A phenylalanine flanked by two arginines marks this site on a Rieske domain-containing protein from a Candidatus Rokubacteria bacterium. It sits on a strand, near a helical stretch that offers nonpolar side chains and accessible backbone. The binder is a 69-residue, three-helix miniprotein. All structures and binding effects described here come from computation, not measurement.

Target sequence: MEFVPIARLEEIPAGEARLFERHGVRALLTRVGDTVFALQARCPHRGCDWNGATLDGEILACPRCRFRYSARTGLNPLTTACHVNQSTAEYHYRNFPEGRAELYDVRVDAETVTVATAPRPFRKVVV

Starting binder, the initial lead: MSEEDRRYIRAVRRNLEKIKAEAKRTMSPKALKRDQEDLLNQADDVLKGMPLPEEVKKELLKVFKEVFQ

The first design changes Asn15 in binder helix 1, which lies against target Ala81 and hydrogen-bonds to its backbone. Built from the current lead, the N15V variant is predicted to be much the weaker binder. Valine touches target Ala81 and Val84 but cannot form the hydrogen bond, and the salt bridge from binder Asp38 to target Arg68 also disappears. Extra nonpolar contact apparently does not repay the loss of a polar anchor.

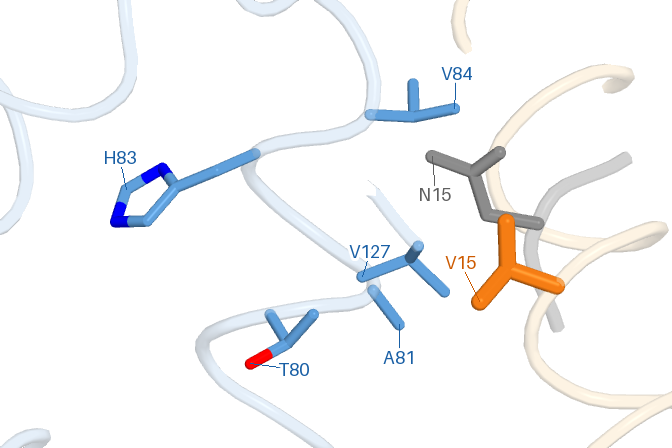
N15V beside target Ala81 and Val84, with the old side chain in gray, the new one in orange and target residues in blue. These views use one predicted model apiece and draw its polar contacts as dashes; the discussion ignores those that don't recur across predictions.

L39F/Q42F alters helix 2, where Leu39 rests on target Pro77 and Leu78, while Gln42 contacts target Phe67 and hydrogen-bonds to the backbone of Arg66. The predicted effect on affinity is strongly detrimental. Phe39 keeps the leucine's partners and adds target Arg68, and Phe42 meets target His45 and Phe67, but the hydrogen bond is gone. That loss or the bulk of the rings could be responsible.

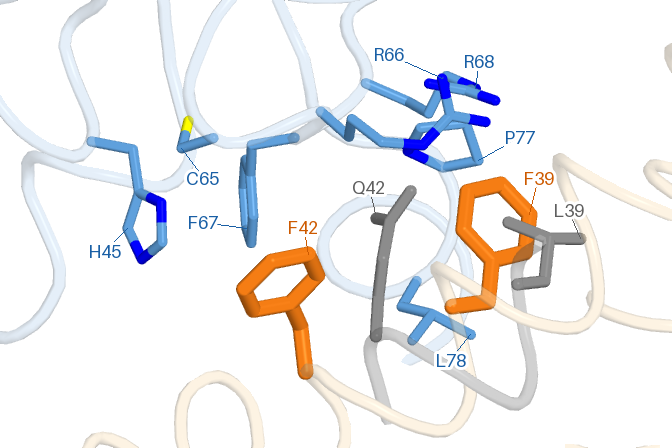
L39F/Q42F with target Arg66, Phe67, Arg68, Pro77 and Leu78.

Val12 of helix 1 sits against target Ala81 and Cys82. Carrying V12N, the binder is expected to be far weaker than the current lead. The model cannot place it reliably on the target. A polar amide is probably a poor match for this small nonpolar patch.

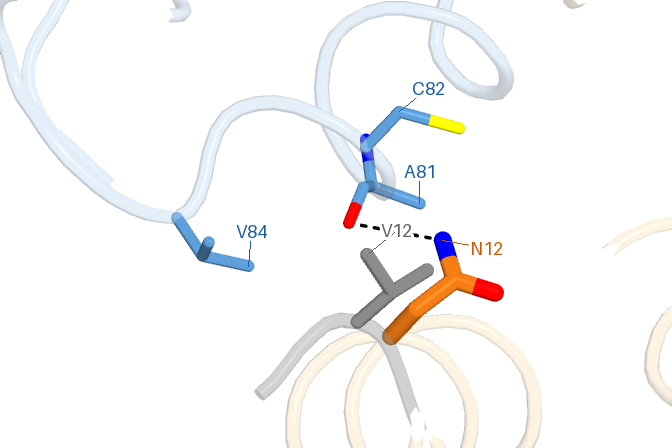
V12N near target Ala81, Cys82 and Val84.

The L39A/Q42E design returns to the leucine on target Pro77 and Leu78 and the glutamine on target Arg66 and Phe67. Compared with the current lead, it is computed to bind much more weakly. No dependable binding mode emerges. Alanine removes most of a hydrophobic side chain, and glutamate cannot donate a hydrogen bond as glutamine can, so either change may contribute.

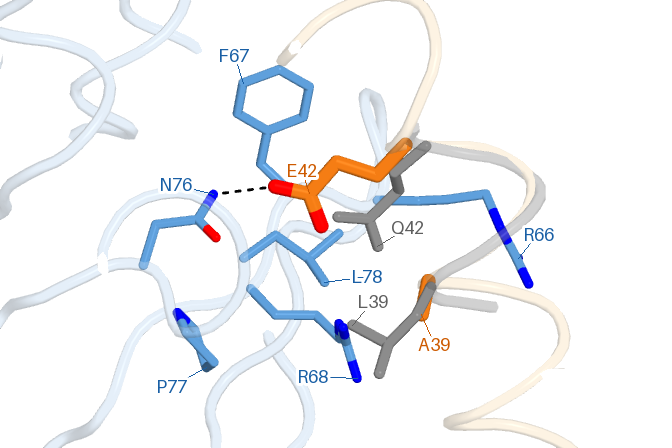
L39A/Q42E with target Arg66, Phe67, Pro77 and Leu78.

A11L/F68W enlarges Ala11 of helix 1, which touches target Val84, and Phe68 of helix 3, which touches target Leu78. The modelled effect on affinity is strongly beneficial, and this design becomes the current lead. Leu11 stays on Val84, while Trp68 has no lasting target contact. Farther away, binder Met27, Ala31 and Asp35 settle against target Ile59, Asp56 and Arg68, respectively. Leucine may cover Val84 more fully, or tryptophan may adjust how the helices sit together; neither is tested alone.

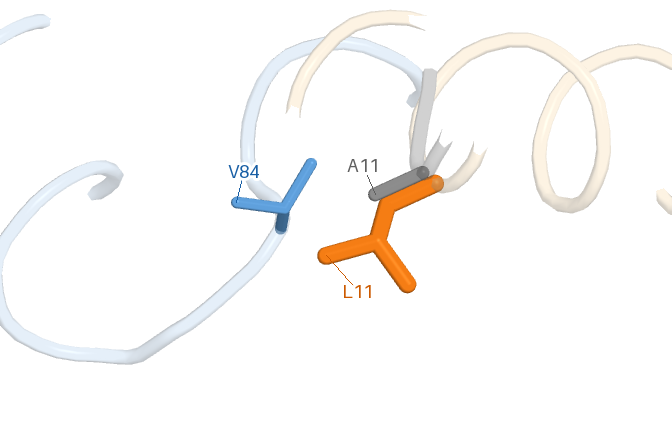
The A11L change beside target Val84.

In the current lead, loop residue Leu52 touches target His92, and Phe64 of helix 3 touches target Leu78. With L52V/F64Y, binding is predicted to be far weaker. The complex is too uncertain to yield contacts. A shorter loop side chain may lose its reach, or the tyrosine hydroxyl may be unwelcome in nonpolar surroundings.

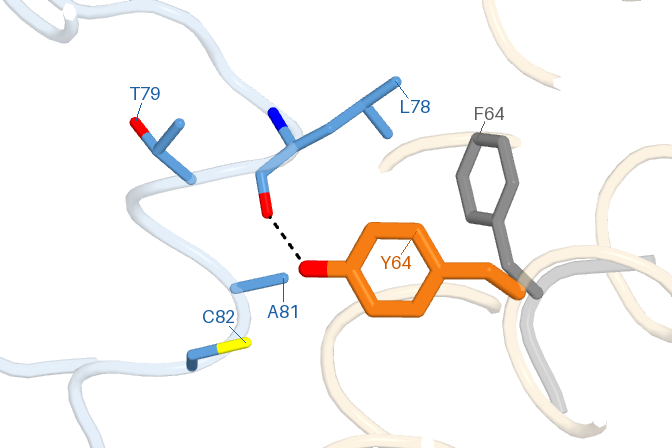
The F64Y change near target Leu78, Thr79, Ala81 and Cys82.

A43R/D45E modifies helix 2, where Ala43 only grazes target Leu78 and Asp45 lies against target Phe67. The variant is modelled as a much weaker binder than the current lead. Its position on the target is unresolved. A long, charged arginine may not fit where alanine does, although this design alone cannot separate the changes.

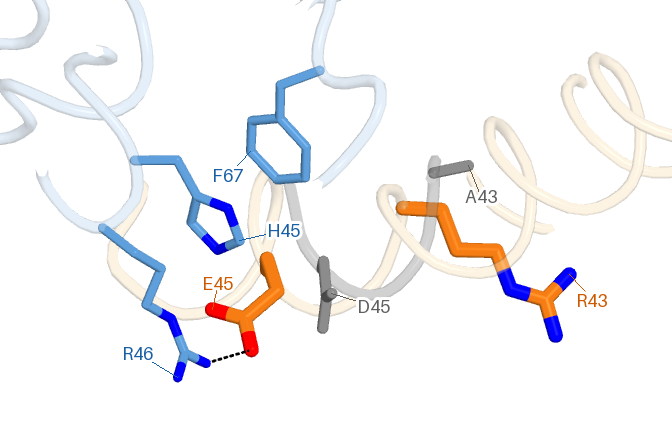
A43R/D45E with target His45, Arg46 and Phe67.

N15Y/R34E replaces Asn15, which now contacts target Val127 as well as hydrogen-bonding to Ala81, and Arg34 of helix 2, which forms a salt bridge with target Asp56. The expected effect on affinity is severely detrimental. No trustworthy arrangement is found. Tyrosine, like valine earlier, removes the anchoring amide, while glutamate would put a negative charge beside Asp56. Both are plausible causes.

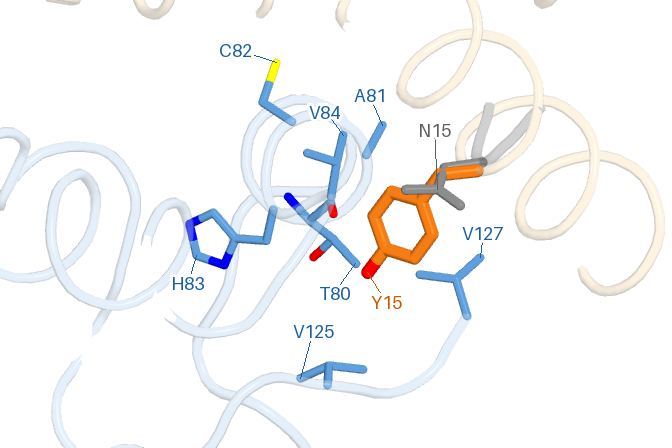
The N15Y change, with the variant overlaid on the earlier design's pose, near target Ala81, Val84 and Val127.

Asp35 of helix 2 lies against target Arg68 and forms a salt bridge with it. Carrying D35V, the binder is predicted to be stronger than the current lead, which it replaces. Val35 contacts target Asp56 and Ile59 instead, and binder Arg34 draws against Asp56. Valine probably suits the hydrophobic Ile59 and removes a negative charge from the neighborhood of Asp56. Binder Asp38 still pairs with Arg68, which may make the lost bridge affordable.

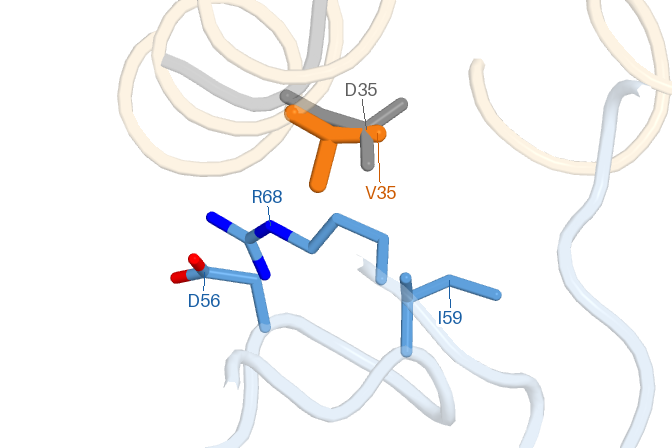
D35V among target Asp56, Ile59 and Arg68.

F64L removes the helix 3 ring that touches target Leu78. Built on the current lead, which now includes Val35, the variant is computed to be neither appreciably stronger nor weaker, and it is not kept. Leu64 makes no persistent target contact, while binder Gln42 and Val46 gain contacts with target Arg66 and Asn76. The ring therefore seems dispensable, at least when its replacement is hydrophobic.

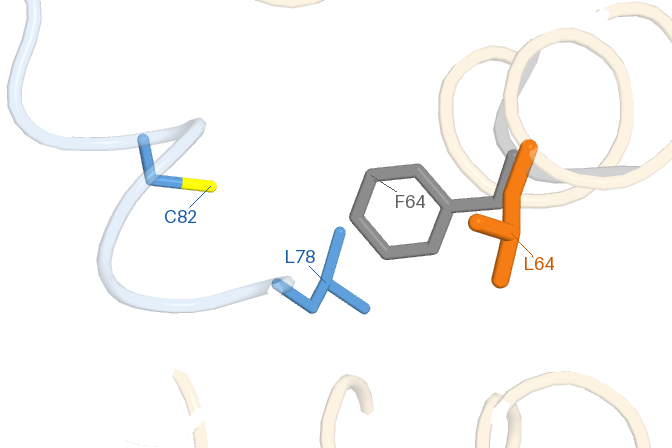
F64L near target Leu78 and Cys82.

D45E, this time alone, lengthens the acidic side chain resting on target Phe67. Essentially no effect on affinity is expected, and the current lead stands. Glu45 keeps Phe67 and adds a hydrogen bond to target His45 and a salt bridge with target Arg46. These pairings may bring little because water competes for them. The result also points to A43R as the likelier problem in A43R/D45E, although the lead has since changed.

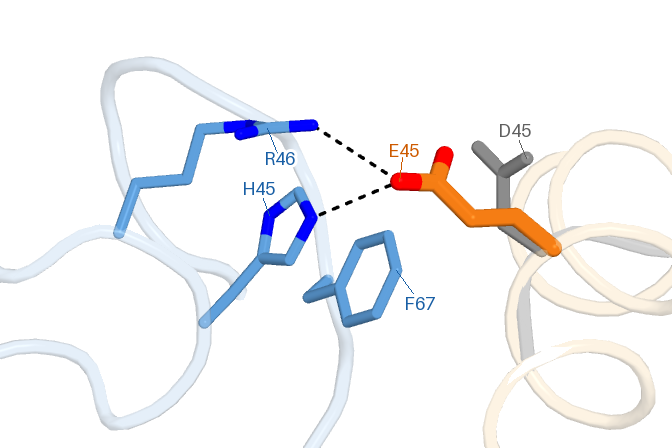
D45E with target His45, Arg46 and Phe67.

Leu39 now contacts target Arg68 and Pro77, and Gln42 retains its contact with target Phe67 and its bond to the Arg66 backbone. With L39V/Q42M, the binder is modelled as far weaker than the current lead. Val39 touches only target Leu78, and Met42 keeps Phe67 without the hydrogen bond. Binder Val35 also leaves target Asp56 for Arg68. Each substitution tried at position 42 removes the amide, but each accompanies a change at 39, so its share remains uncertain.

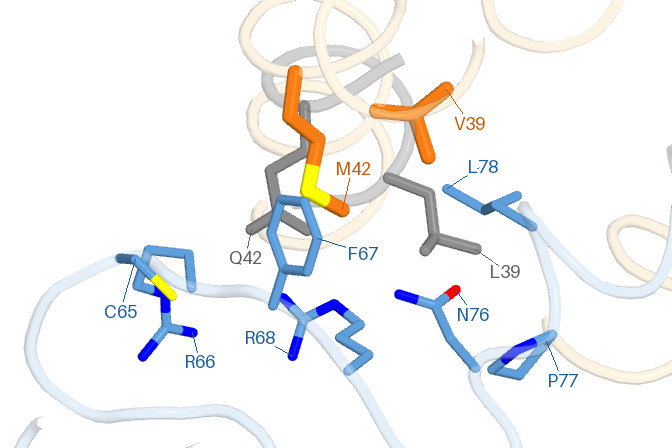
L39V/Q42M with target Arg66, Phe67, Arg68, Pro77 and Leu78.

M50Y changes a loop methionine nestled among target Cys82, His92 and Phe96. In the prediction, the variant binds about as well as the current lead, and it is not adopted. Tyr50 keeps Cys82 and His92, reaches target Thr88 and hydrogen-bonds to target His83. However, it gives up Phe96, as does binder Val46, so gains and losses may cancel.

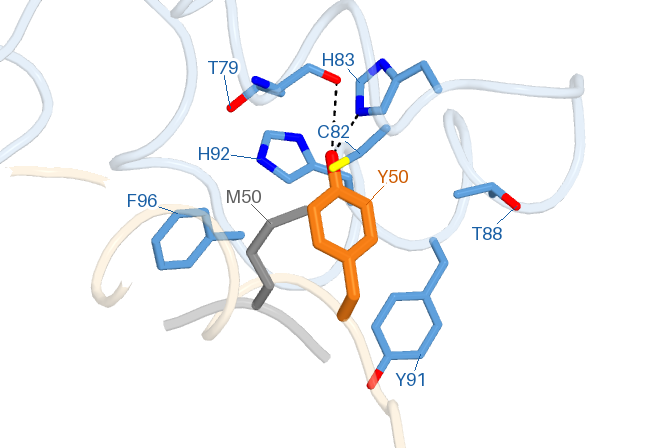
M50Y among target Cys82, His83, Thr88, His92 and Phe96.

L39V/P51M combines a change to the leucine on target Arg68 and Pro77 with one to loop residue Pro51, which fits against target Tyr91, His92 and Asn95. The computed effect on affinity is strongly detrimental. Val39 again reaches only target Leu78, and Met51 retains only Tyr91. Binder Met27 and Ala31 lose their hold on target Ile59 and Asp56, and binder Arg34 approaches the like-charged target Arg66. The recurrence of L39V makes it suspect, but losing proline's rigidity could also matter.

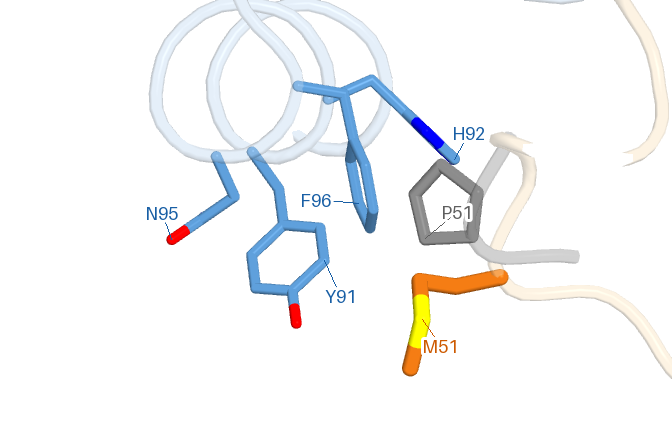
The P51M change with target Tyr91, His92, Asn95 and Phe96.

Lys18 of helix 1 touches target Val127, and Asp45 of helix 2 touches target Phe67. Carrying K18L/D45V, the binder is expected to differ little from the current lead, which is retained. Both new side chains keep the same partners, while binder Pro51 and Leu52 slip off target Asn95 and His92. As with D45E, position 45 appears tolerant, and added hydrophobicity at these sites brings no evident reward.

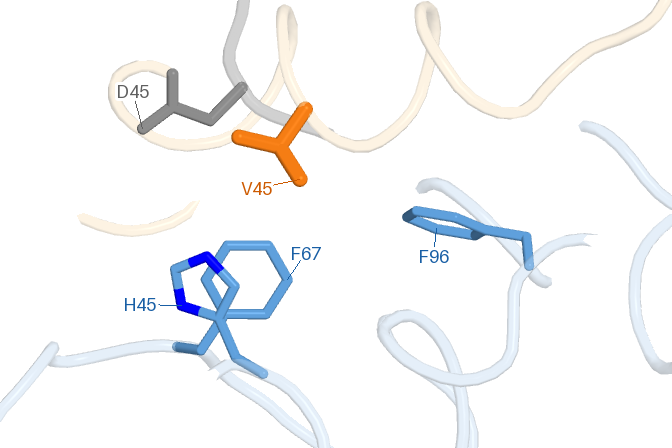
The D45V change near target His45, Phe67 and Phe96.

L11F/V12L enlarges neighbors in helix 1: Leu11, on target Val84, and Val12, on target Ala81 and Cys82. Set against the current lead, the variant is predicted to be the weaker binder. Phe11 stays on Val84, but Leu12 loses Ala81, and binder Met50 loses target His92. Together with V12N, this suggests that position 12 depends on both size and nonpolar character, although Phe11 may contribute.

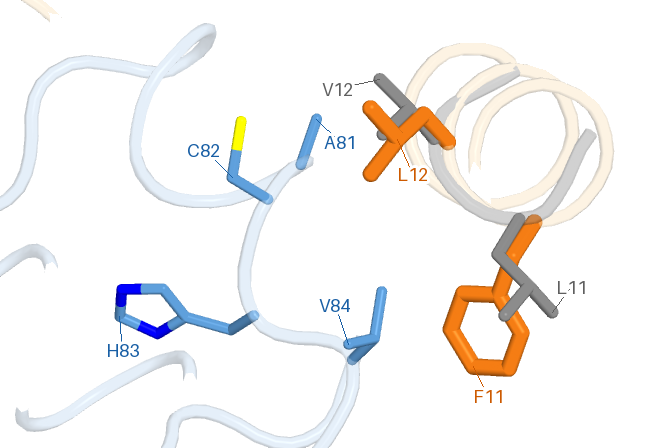
L11F/V12L with target Ala81, Cys82, His83 and Val84.

The best design overall carries A11L/D35V/F68W. It is predicted to bind far more strongly than the starting binder, and its interface is modelled with confidence.

Final sequence: MSEEDRRYIRLVRRNLEKIKAEAKRTMSPKALKRVQEDLLNQADDVLKGMPLPEEVKKELLKVFKEVWQ

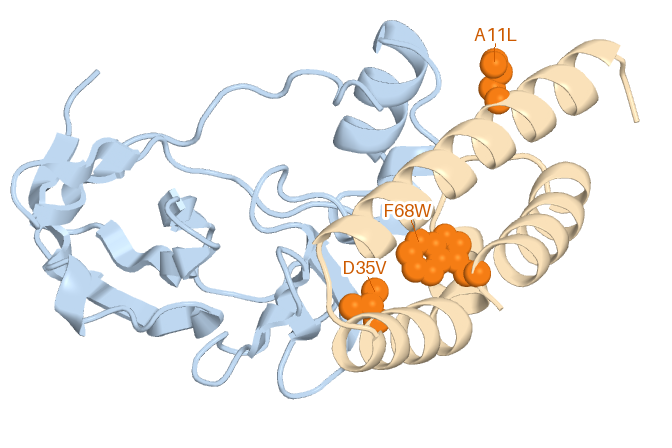
The final complex, with the target in pale blue, the binder in pale orange and side chains that differ from the start as orange spheres.

The predictions favor a binder that hydrogen-bonds to the target backbone and surrounds those bonds with well-fitted nonpolar side chains. In helix 1, this means Asn15 bonded to target Ala81 and a compact Val12 on Ala81 and Cys82, alongside the untested Tyr8, which bonds to the Cys82 backbone. Leu11, covering target Val84, is favored in combination with Trp68.

In helix 2, the preferred set is Val35 by target Ile59, Leu39 on target Pro77, Gln42 bonded to the target Arg66 backbone and a small residue at 43, though the evidence for the last three comes from paired changes. The modelled charges are complementary, with binder Arg34 facing target Asp56 and binder Asp38 facing target Arg66 and Arg68. Binder Val46, Met50 and Pro51 together cover the patch around target Tyr91, His92 and Phe96.

Binder positions 18, 45, 50 and 64 accept some substitutions without predicted gain. The models argue against removing the amides at 15 and 42, making 12 polar or larger, resizing Leu39, crowding 43, or placing acidic side chains near target Asp56.